Designing a minibinder against a Parcubacteria DUF721 domain: problems and solutions

The target is a DUF721 domain-containing protein from the Parcubacteria group.

Target sequence: MEKISFFLERFKTLGLDSLLIKQVFVDVVKKNLNIILPLEDLDIKNGVVSVRAHSALKSELRIKKTVILEEVSKILGPTKISALR

Starting binder, the first reference: HAAGGGLSPAEIRQAARALAEQRRNFLGALAYLIDRYENAESEKERREFREMIKRNIRRHRRIVRTFLREFAELAQ

The two are predicted to dock like this:
């Protein structure tokens, strides 16, 4: 593996503050679903957002997943959130 | 040990593009935070976004400093 590729990949992991990512995610969800998610119900690990919510809300998030992740990416840049669970 | 090392012009351009992308993402995040700060609905909310702005700026400065230091080491 090239030295520069390893360096650049490592650098990407120094990303944005998780609180900022959570706040943007909450805003995007409010815009798209008109639902206010508490920050304490979110956990972000390795670009995956886990949401503690009832199954009905999780189903709505899954339906709108692509739009939500695209809008988050417009604000924070690509690759900050890659999956919703 | 000093001779023959270093990075190709293509590798240097790769690193420059990565740094530029990081800067663009930081500016986008900052614009979002400033908008939320300006449109805060309470003093508590306004303070929270002001602190997030400060933290985001400090974090960005650290990331850039670390990038440049490690890039210089890689080029040796």
């Amino acid at each position: 593996m090239e030295k520069i590729s390893f360096f650049l990949e490592r650098f990407k992991t120094l990303g944005l503050d998780s609180l900022l990512i959570k706040q943007v995610f909450v805003d995007v969800v409010k815009k798209n679903l008109n639902i206010i998610l508490p920050l304490e119900d979110l956990d972000i690990k390795n670009g995956v957002v886990s949401v503690r919510a009832h199954s009905a809300l999780k189903s709505e998030l899954r339906i709108k997943k692509t739009v939500i992740l695209e809008e988050v990416s417009k604000i924070l840049g690509p690759t900050k959130i890659s999956a919703l669970r | 040990h000093a001779a023959g090392g270093g990075l190709s012009p293509a590798e240097i351009r790769q690193a420059a593009r990565a740094l530029a992308e990081q800067r663009r993402n930081f500016l986008g995040a900052l614009a979002y935070l400033i908008d939320r700060y300006e449109n805060a609905e309470s003093e508590k909310e306004r303070r929270e976004f002001r602190e997030m702005i400060k933290r985001n700026i400090r974090r960005h400065r650290r990331i850039v400093r670390t990038f440049l230091r490690e890039f210089a080491e890689l080029a040796q």

Every structure and every change in binding described here is computed by a model; none has been measured.

1. Problem: The mutant E21D/R36H/I63L changes two residues on the binder's helix 1 and one on helix 2. How does it compare with the reference?
Solution: It is predicted to bind more weakly, so the reference stays. R36 forms a salt bridge with the target's D27, and H36 keeps only an H-bond to it. I63 touches the target's F11, L14 and G15; L63 loses G15. E21 has only a slight contact with P78, which D21 gives up. Histidine usually carries less positive charge than arginine, which may weaken the hold on D27, but the three edits are not separated.

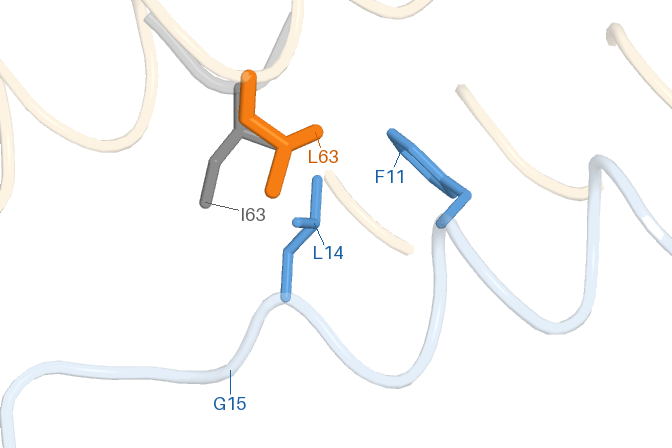
Close-up of I63L, with the old side chain in gray, the new one in orange and the target's F11, L14 and G15 in blue. The close-ups each come from a single predicted structure, whose polar contacts are dashed; the description keeps to bonds found in a majority of the models.

2. Problem: On helix 2, what happens with F49D/R55K/F71L?
Solution: This mutant is predicted to bind about as tightly as the reference, which is kept. D49 loses the contact F49 makes with the target's Q23, although the binder's R36 now touches Q23. K55 keeps the salt bridge of R55 with D17. L71 still rests against F7 but no longer reaches I4, and Y32 loses L20. The likely reason for the small net effect is that K55 and L71 preserve the charge and the greasy character of the residues they replace.

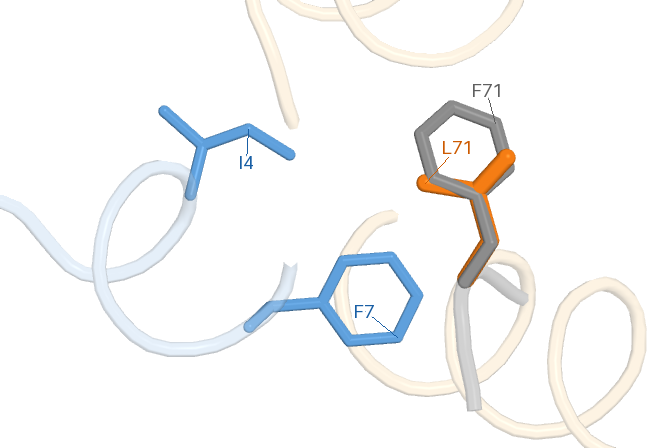
Close-up of F71L beside the target's I4 and F7.

3. Problem: Two helix 1 edits come together in Q22Y/G28S. Does the mutant gain or lose?
Solution: It gains: the model predicts tighter binding, and the mutant becomes the reference. G28 has little more than a grazing contact with the target's I75, whereas the side chain of S28 H-bonds to the backbone of K74 and I75. Glycine has no side chain to offer such a bond, so S28 is a plausible source of the gain. Y22 shows no steady contact with the target, but its share remains untested.

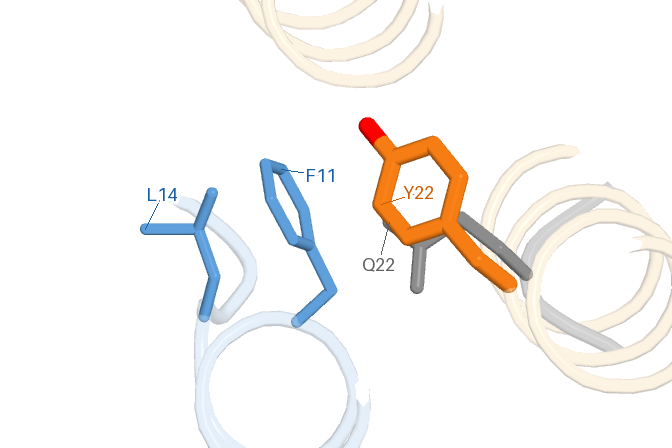
Close-up of Q22Y near the target's F11 and L14.

4. Problem: Y22H/F71L swaps one aromatic residue for another on helix 1 and trims an aromatic on helix 2. What is the result?
Solution: There is no real change: the mutant is predicted to bind about as tightly as the reference, which stays in place. H22 now rests against the target's F11, a contact Y22 lacks. L71 keeps F7 but gives up I4, and R59 loses its contact with D17. Gains and losses may simply offset each other.

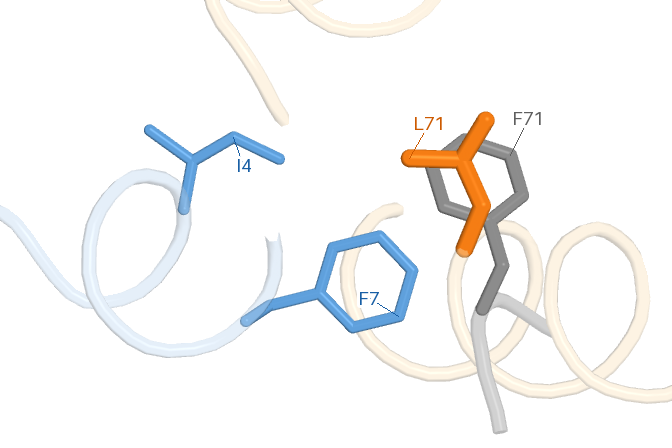
Close-up of F71L beside the target's I4 and F7.

5. Problem: Leucine and phenylalanine both become polar in L33Q/F67R, one on each helix. Can the reference absorb this?
Solution: No; the mutant is predicted to bind far more weakly, and the reference is retained. In the reference, L33 covers the target's L20, while F67 sits against F7 and F11. The model finds no reliable placement for the mutant, so its new contacts cannot be read. Putting polar or charged groups against greasy target residues is a likely cause, though the two edits cannot be told apart.

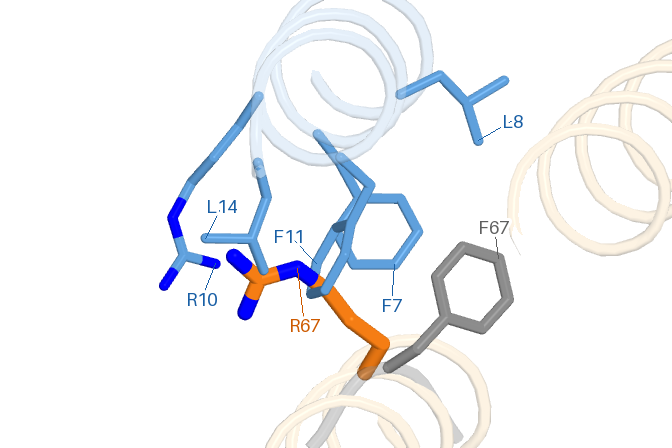
Close-up of F67R, laid onto the earlier design's pose, with the target's F7, L8, R10, F11 and L14.

6. Problem: N25E/F71L adds a negative charge on helix 1 and a smaller side chain on helix 2. Where does that leave binding?
Solution: The mutant is predicted to bind about as tightly as before, so the reference does not change. N25 touches the target's L76; E25 instead forms a salt bridge with K80. L71 again keeps F7 and loses I4, while R55 gains a contact with L19. The new charge pair may be offset by the lost greasy contacts.

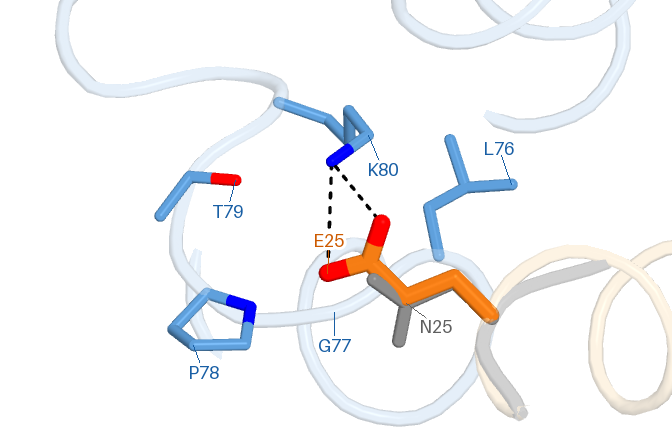
Close-up of N25E near the target's L76, G77, P78, T79 and K80.

7. Problem: What does L33R/F71L do, with arginine on helix 1 and leucine on helix 2?
Solution: The prediction is far weaker binding, and the reference survives. L33 normally covers the target's L20, and F71 touches I4 and F7, but the mutant has no trustworthy predicted pose to compare. Since F71L appears in three other mutants predicted to bind about as well as their references, the charged R33 facing a greasy leucine is the likelier culprit. No mutant isolates it.

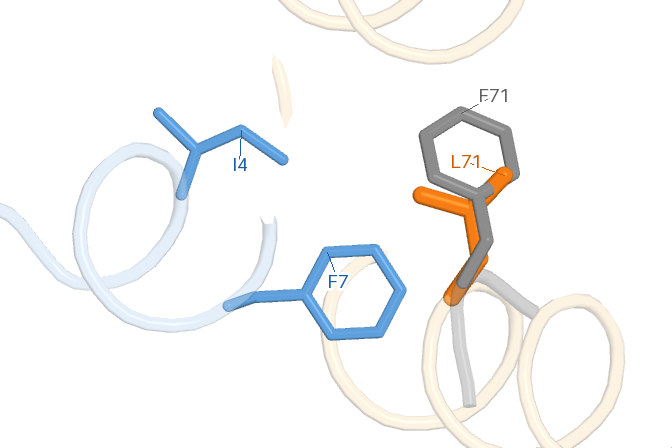
Close-up of F71L beside the target's I4 and F7.

8. Problem: R36T/R59D/F67L removes two positive charges and one aromatic ring. How does it fare?
Solution: This mutant is predicted to bind far more weakly, leaving the reference as it was. R36 pairs with the target's D27; R59 touches D17 and H-bonds to the backbone of G15; F67 rests against F7 and F11. The mutant's own pose is too uncertain to interpret. Losing positive charge near D17 and D27 could well hurt, but the share of each edit is unknown.

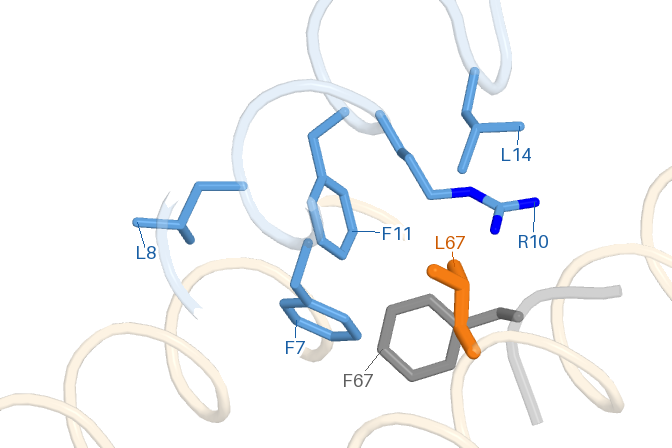
Close-up of F67L near the target's F7, L8, R10, F11 and L14.

9. Problem: N25D is a single edit on helix 1. Does an acid of this size help?
Solution: Yes, the mutant is predicted to bind more tightly, and it becomes the reference. N25 touches the target's L76, while D25 moves to K80, making both a close contact and a salt bridge. Nearby, A29 gains L20 and R55 gains L19. Opposite charges probably help, yet E25 also paired with K80 without a net gain alongside F71L, so charge may not be the whole story.

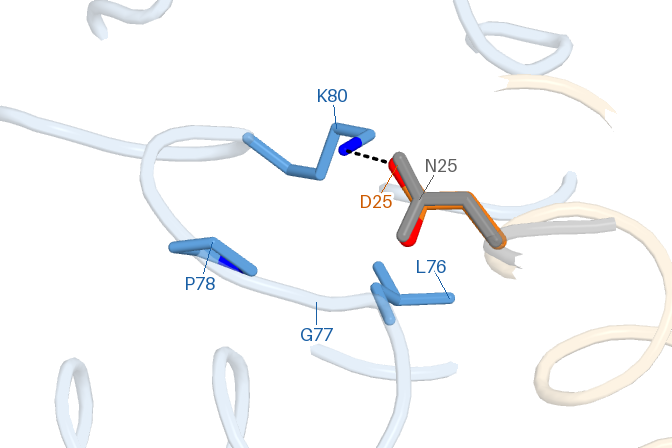
Close-up of N25D near the target's L76, G77, P78 and K80.

10. Problem: F26W enlarges an aromatic residue on helix 1. Is there room for it?
Solution: The mutant is predicted to bind more weakly, so the reference is unchanged. F26 has only a faint contact with the target's L16, and W26 has no steady one. Two neighbors also suffer: D25 no longer rests against K80, though its salt bridge is not lost, and A29 lets go of L20. The larger ring may disturb its surroundings more than it contributes.

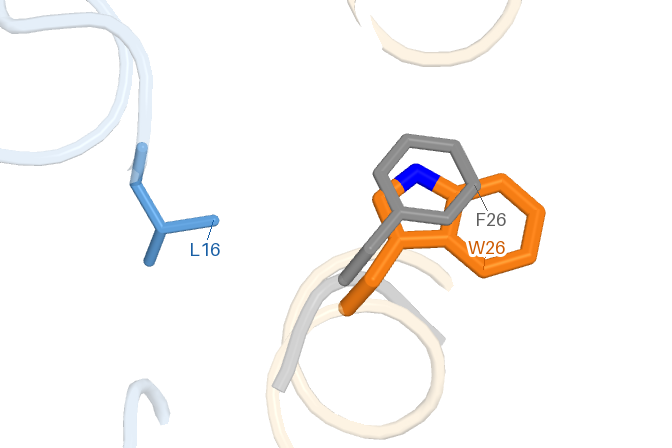
Close-up of F26W near the target's L16.

11. Problem: A29I/I63E/T66N enlarges a greasy residue on helix 1 and makes two changes on helix 2. What follows?
Solution: Tighter binding is predicted, and this mutant is the new reference. A29 touches only the target's L20, whereas I29 covers L16, L20 and L76. E63 trades F11 for L14, and position 66 has no steady contact before or after. D25 shifts from K80 to G77, losing its salt bridge; Q14 loses L8, and Y32 gains an H-bond to the backbone of Q23. The larger greasy surface of I29 is a reasonable explanation, though not an isolated one.

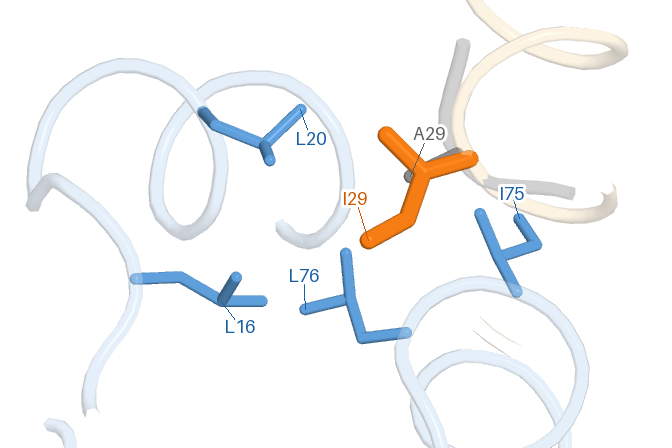
Close-up of A29I among the target's L16, L20, I75 and L76.

12. Problem: Y22F/L74I makes two conservative swaps, one per helix. Do they matter?
Solution: Hardly: the mutant is predicted to bind about as tightly as the reference, which stays. F22 keeps the contacts of Y22 with the target's F11 and L14. I74 keeps K3 and F7 and adds I4, and R59 gains an H-bond to the backbone of G15. Both new side chains are close in character to the old ones, which fits the small effect.

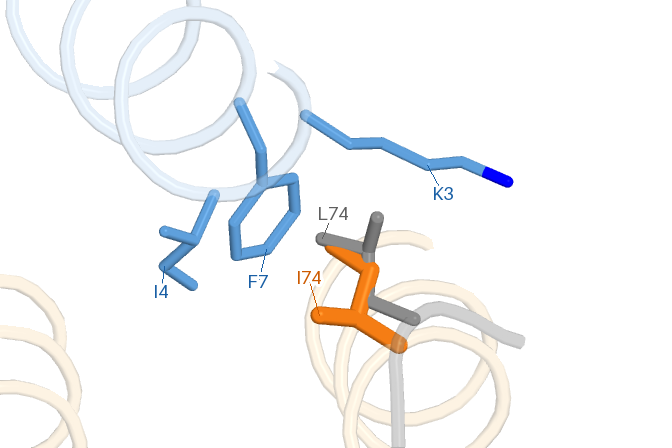
Close-up of L74I beside the target's K3, I4 and F7.

13. Problem: F71N, alone on helix 2, replaces a greasy ring with a small polar side chain. How serious is that?
Solution: Very serious, since the mutant is predicted to bind far more weakly; the reference remains. F71 sits against the target's I4 and F7, and N71 holds neither. L74 also loses F7, while L19 gains F11. Asparagine is a poor partner for greasy residues, and because this edit stands alone, the predicted loss belongs to it.

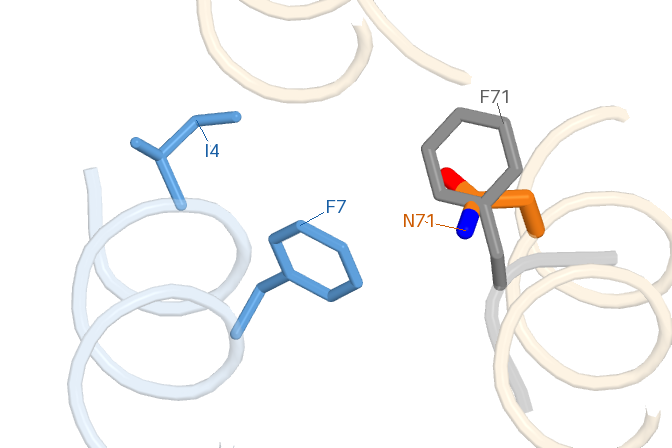
Close-up of F71N beside the target's I4 and F7.

14. Problem: Two methionines enter helix 1 in D25M/Y32M. Can they stand in for the acid and the tyrosine?
Solution: Apparently not, as the mutant is predicted to bind far more weakly and the reference is kept. Y32 touches the target's L20, V24, D27 and I75, and H-bonds to D27 and to the backbone of Q23; D25 touches G77. No dependable pose is predicted for the mutant. Methionine lacks tyrosine's hydroxyl, so losing those H-bonds is a likely factor, but D25M may contribute.

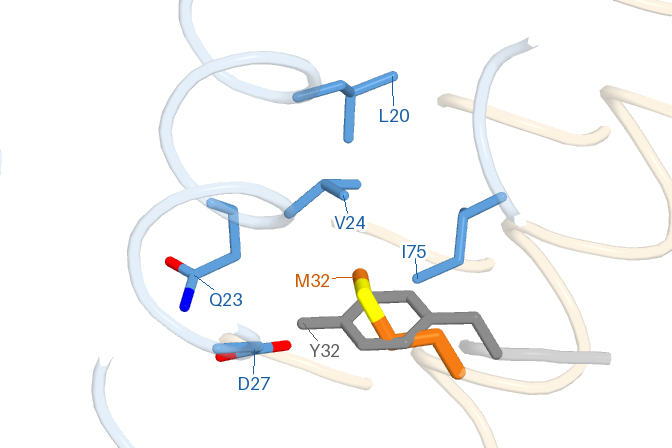
Close-up of Y32M among the target's L20, Q23, V24, D27 and I75.

15. Problem: Y22H/L74M revisits positions 22 and 74 with a different pair. What does it bring?
Solution: The mutant is predicted to bind more tightly and takes over as the reference. H22 keeps the target's F11 but drops L14. M74 holds K3 and F7, as L74 did, and adds I4. The extra greasy contact may help, but I74 gained I4 too without a clear benefit beside Y22F, so the contacts do not fully explain the result.

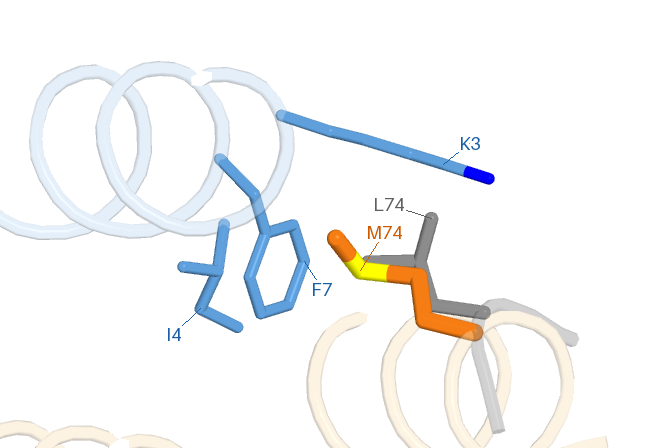
Close-up of L74M beside the target's K3, I4 and F7.

16. Problem: L19E/E63M puts an acid on helix 1 and removes one from helix 2. What is the effect?
Solution: The mutant is predicted to bind far more weakly, so the reference holds. Both new residues do touch the target: E19 rests against F11, which L19 only grazes, and M63 adds F11 to L14. Elsewhere, though, F71 loses I4 and F7, and F67 loses L8. Losing greasy contacts at F71 probably costs most, in line with F71N, but which edit causes it is unclear.

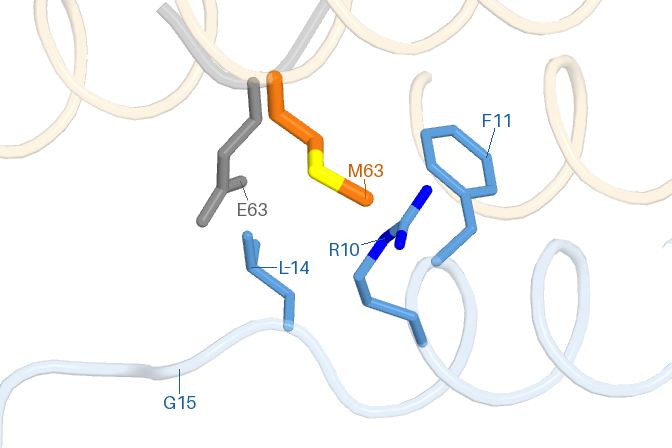
Close-up of E63M near the target's R10, F11, L14 and G15.

17. Problem: S28G/I29A/M74L returns three positions to their starting residues. Does the reference depend on them?
Solution: It seems to, for the mutant is predicted to bind far more weakly and is not carried forward. G28 loses the H-bonds of S28 to the backbone of the target's K74 and I75. A29 is left with faint contacts where I29 covers L16, L20 and L76. L74 keeps all the contacts of M74, so the losses on helix 1 look more important, despite a regained D25 salt bridge with K80 and a new H-bond from R59 to the backbone of G15.

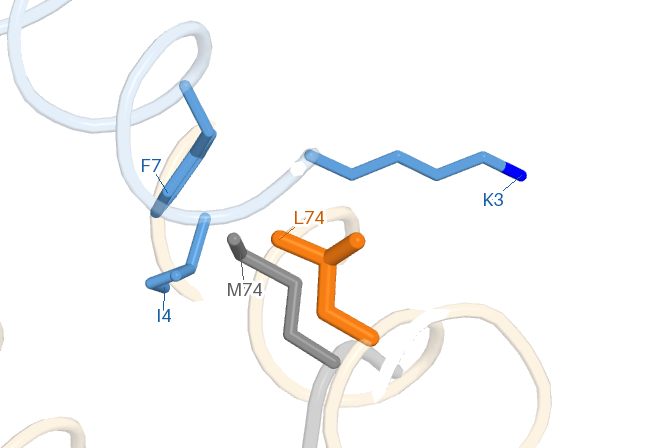
Close-up of M74L beside the target's K3, I4 and F7.

18. Problem: Y32E/F49Y places an acid at position 32 and a hydroxyl at position 49. How does binding respond?
Solution: Far weaker binding is predicted, and the reference stands. Y32 touches the target's L20, V24, D27 and I75, with H-bonds to D27 and the backbone of Q23; F49 rests against Q23. The mutant's pose cannot be trusted. An acid near D27 should be repelled, a probable cause, though F49Y is not ruled out.

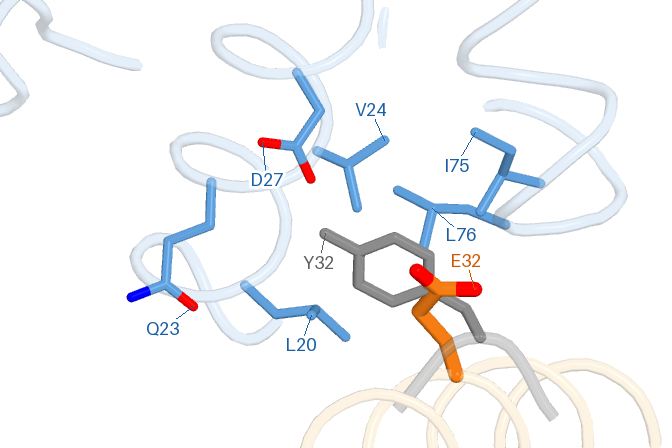
Close-up of Y32E among the target's L20, Q23, V24, D27, I75 and L76.

The best design overall is the mutant from problem 15, which carries Q22H/N25D/G28S/A29I/I63E/T66N/L74M relative to the start and is predicted to bind far more tightly than it.

Final binder: HAAGGGLSPAEIRQAARALAEHRRDFLSILAYLIDRYENAESEKERREFREMIKRNIRRHRREVRNFLREFAEMAQ

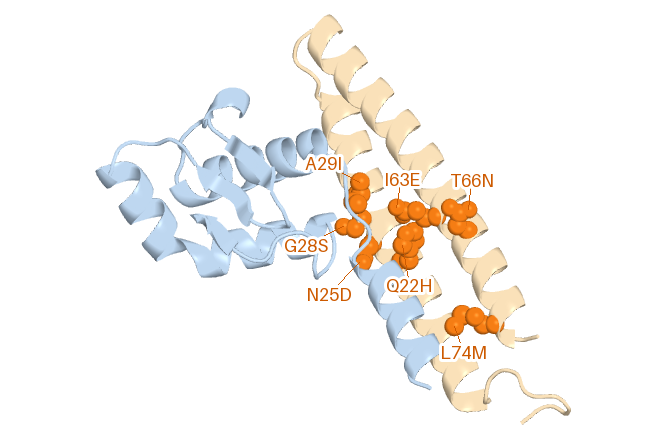
The whole final complex, with the target in pale blue, the binder in pale orange and the side chains that differ from the start as orange spheres.

What does this target want from a binder? The predictions favor greasy side chains against its greasy helices. At position 71, phenylalanine serves well, leucine is tolerated in most combinations, and asparagine alone is costly. Phenylalanine at 67 and leucine at 33 are worth keeping, since every mutant that changes them is predicted to be far weaker, though always with other edits. Isoleucine at 29 and methionine at 74 arrive with gains, but neither was tested alone.

Position 32 favors tyrosine, which combines greasy contact with H-bonds; methionine and glutamate both appear in far weaker pairs. Keep arginine at 36 to face the target's D27, with the same caution about combined edits. Serine at 28 suits the exposed backbone of K74 and I75, and aspartate at 25 is favored on its own. Position 22 accepts tyrosine, phenylalanine or histidine.

Avoid polar or charged replacements at the greasy positions 33, 67 and 71, an acid near D27, and tryptophan at 26.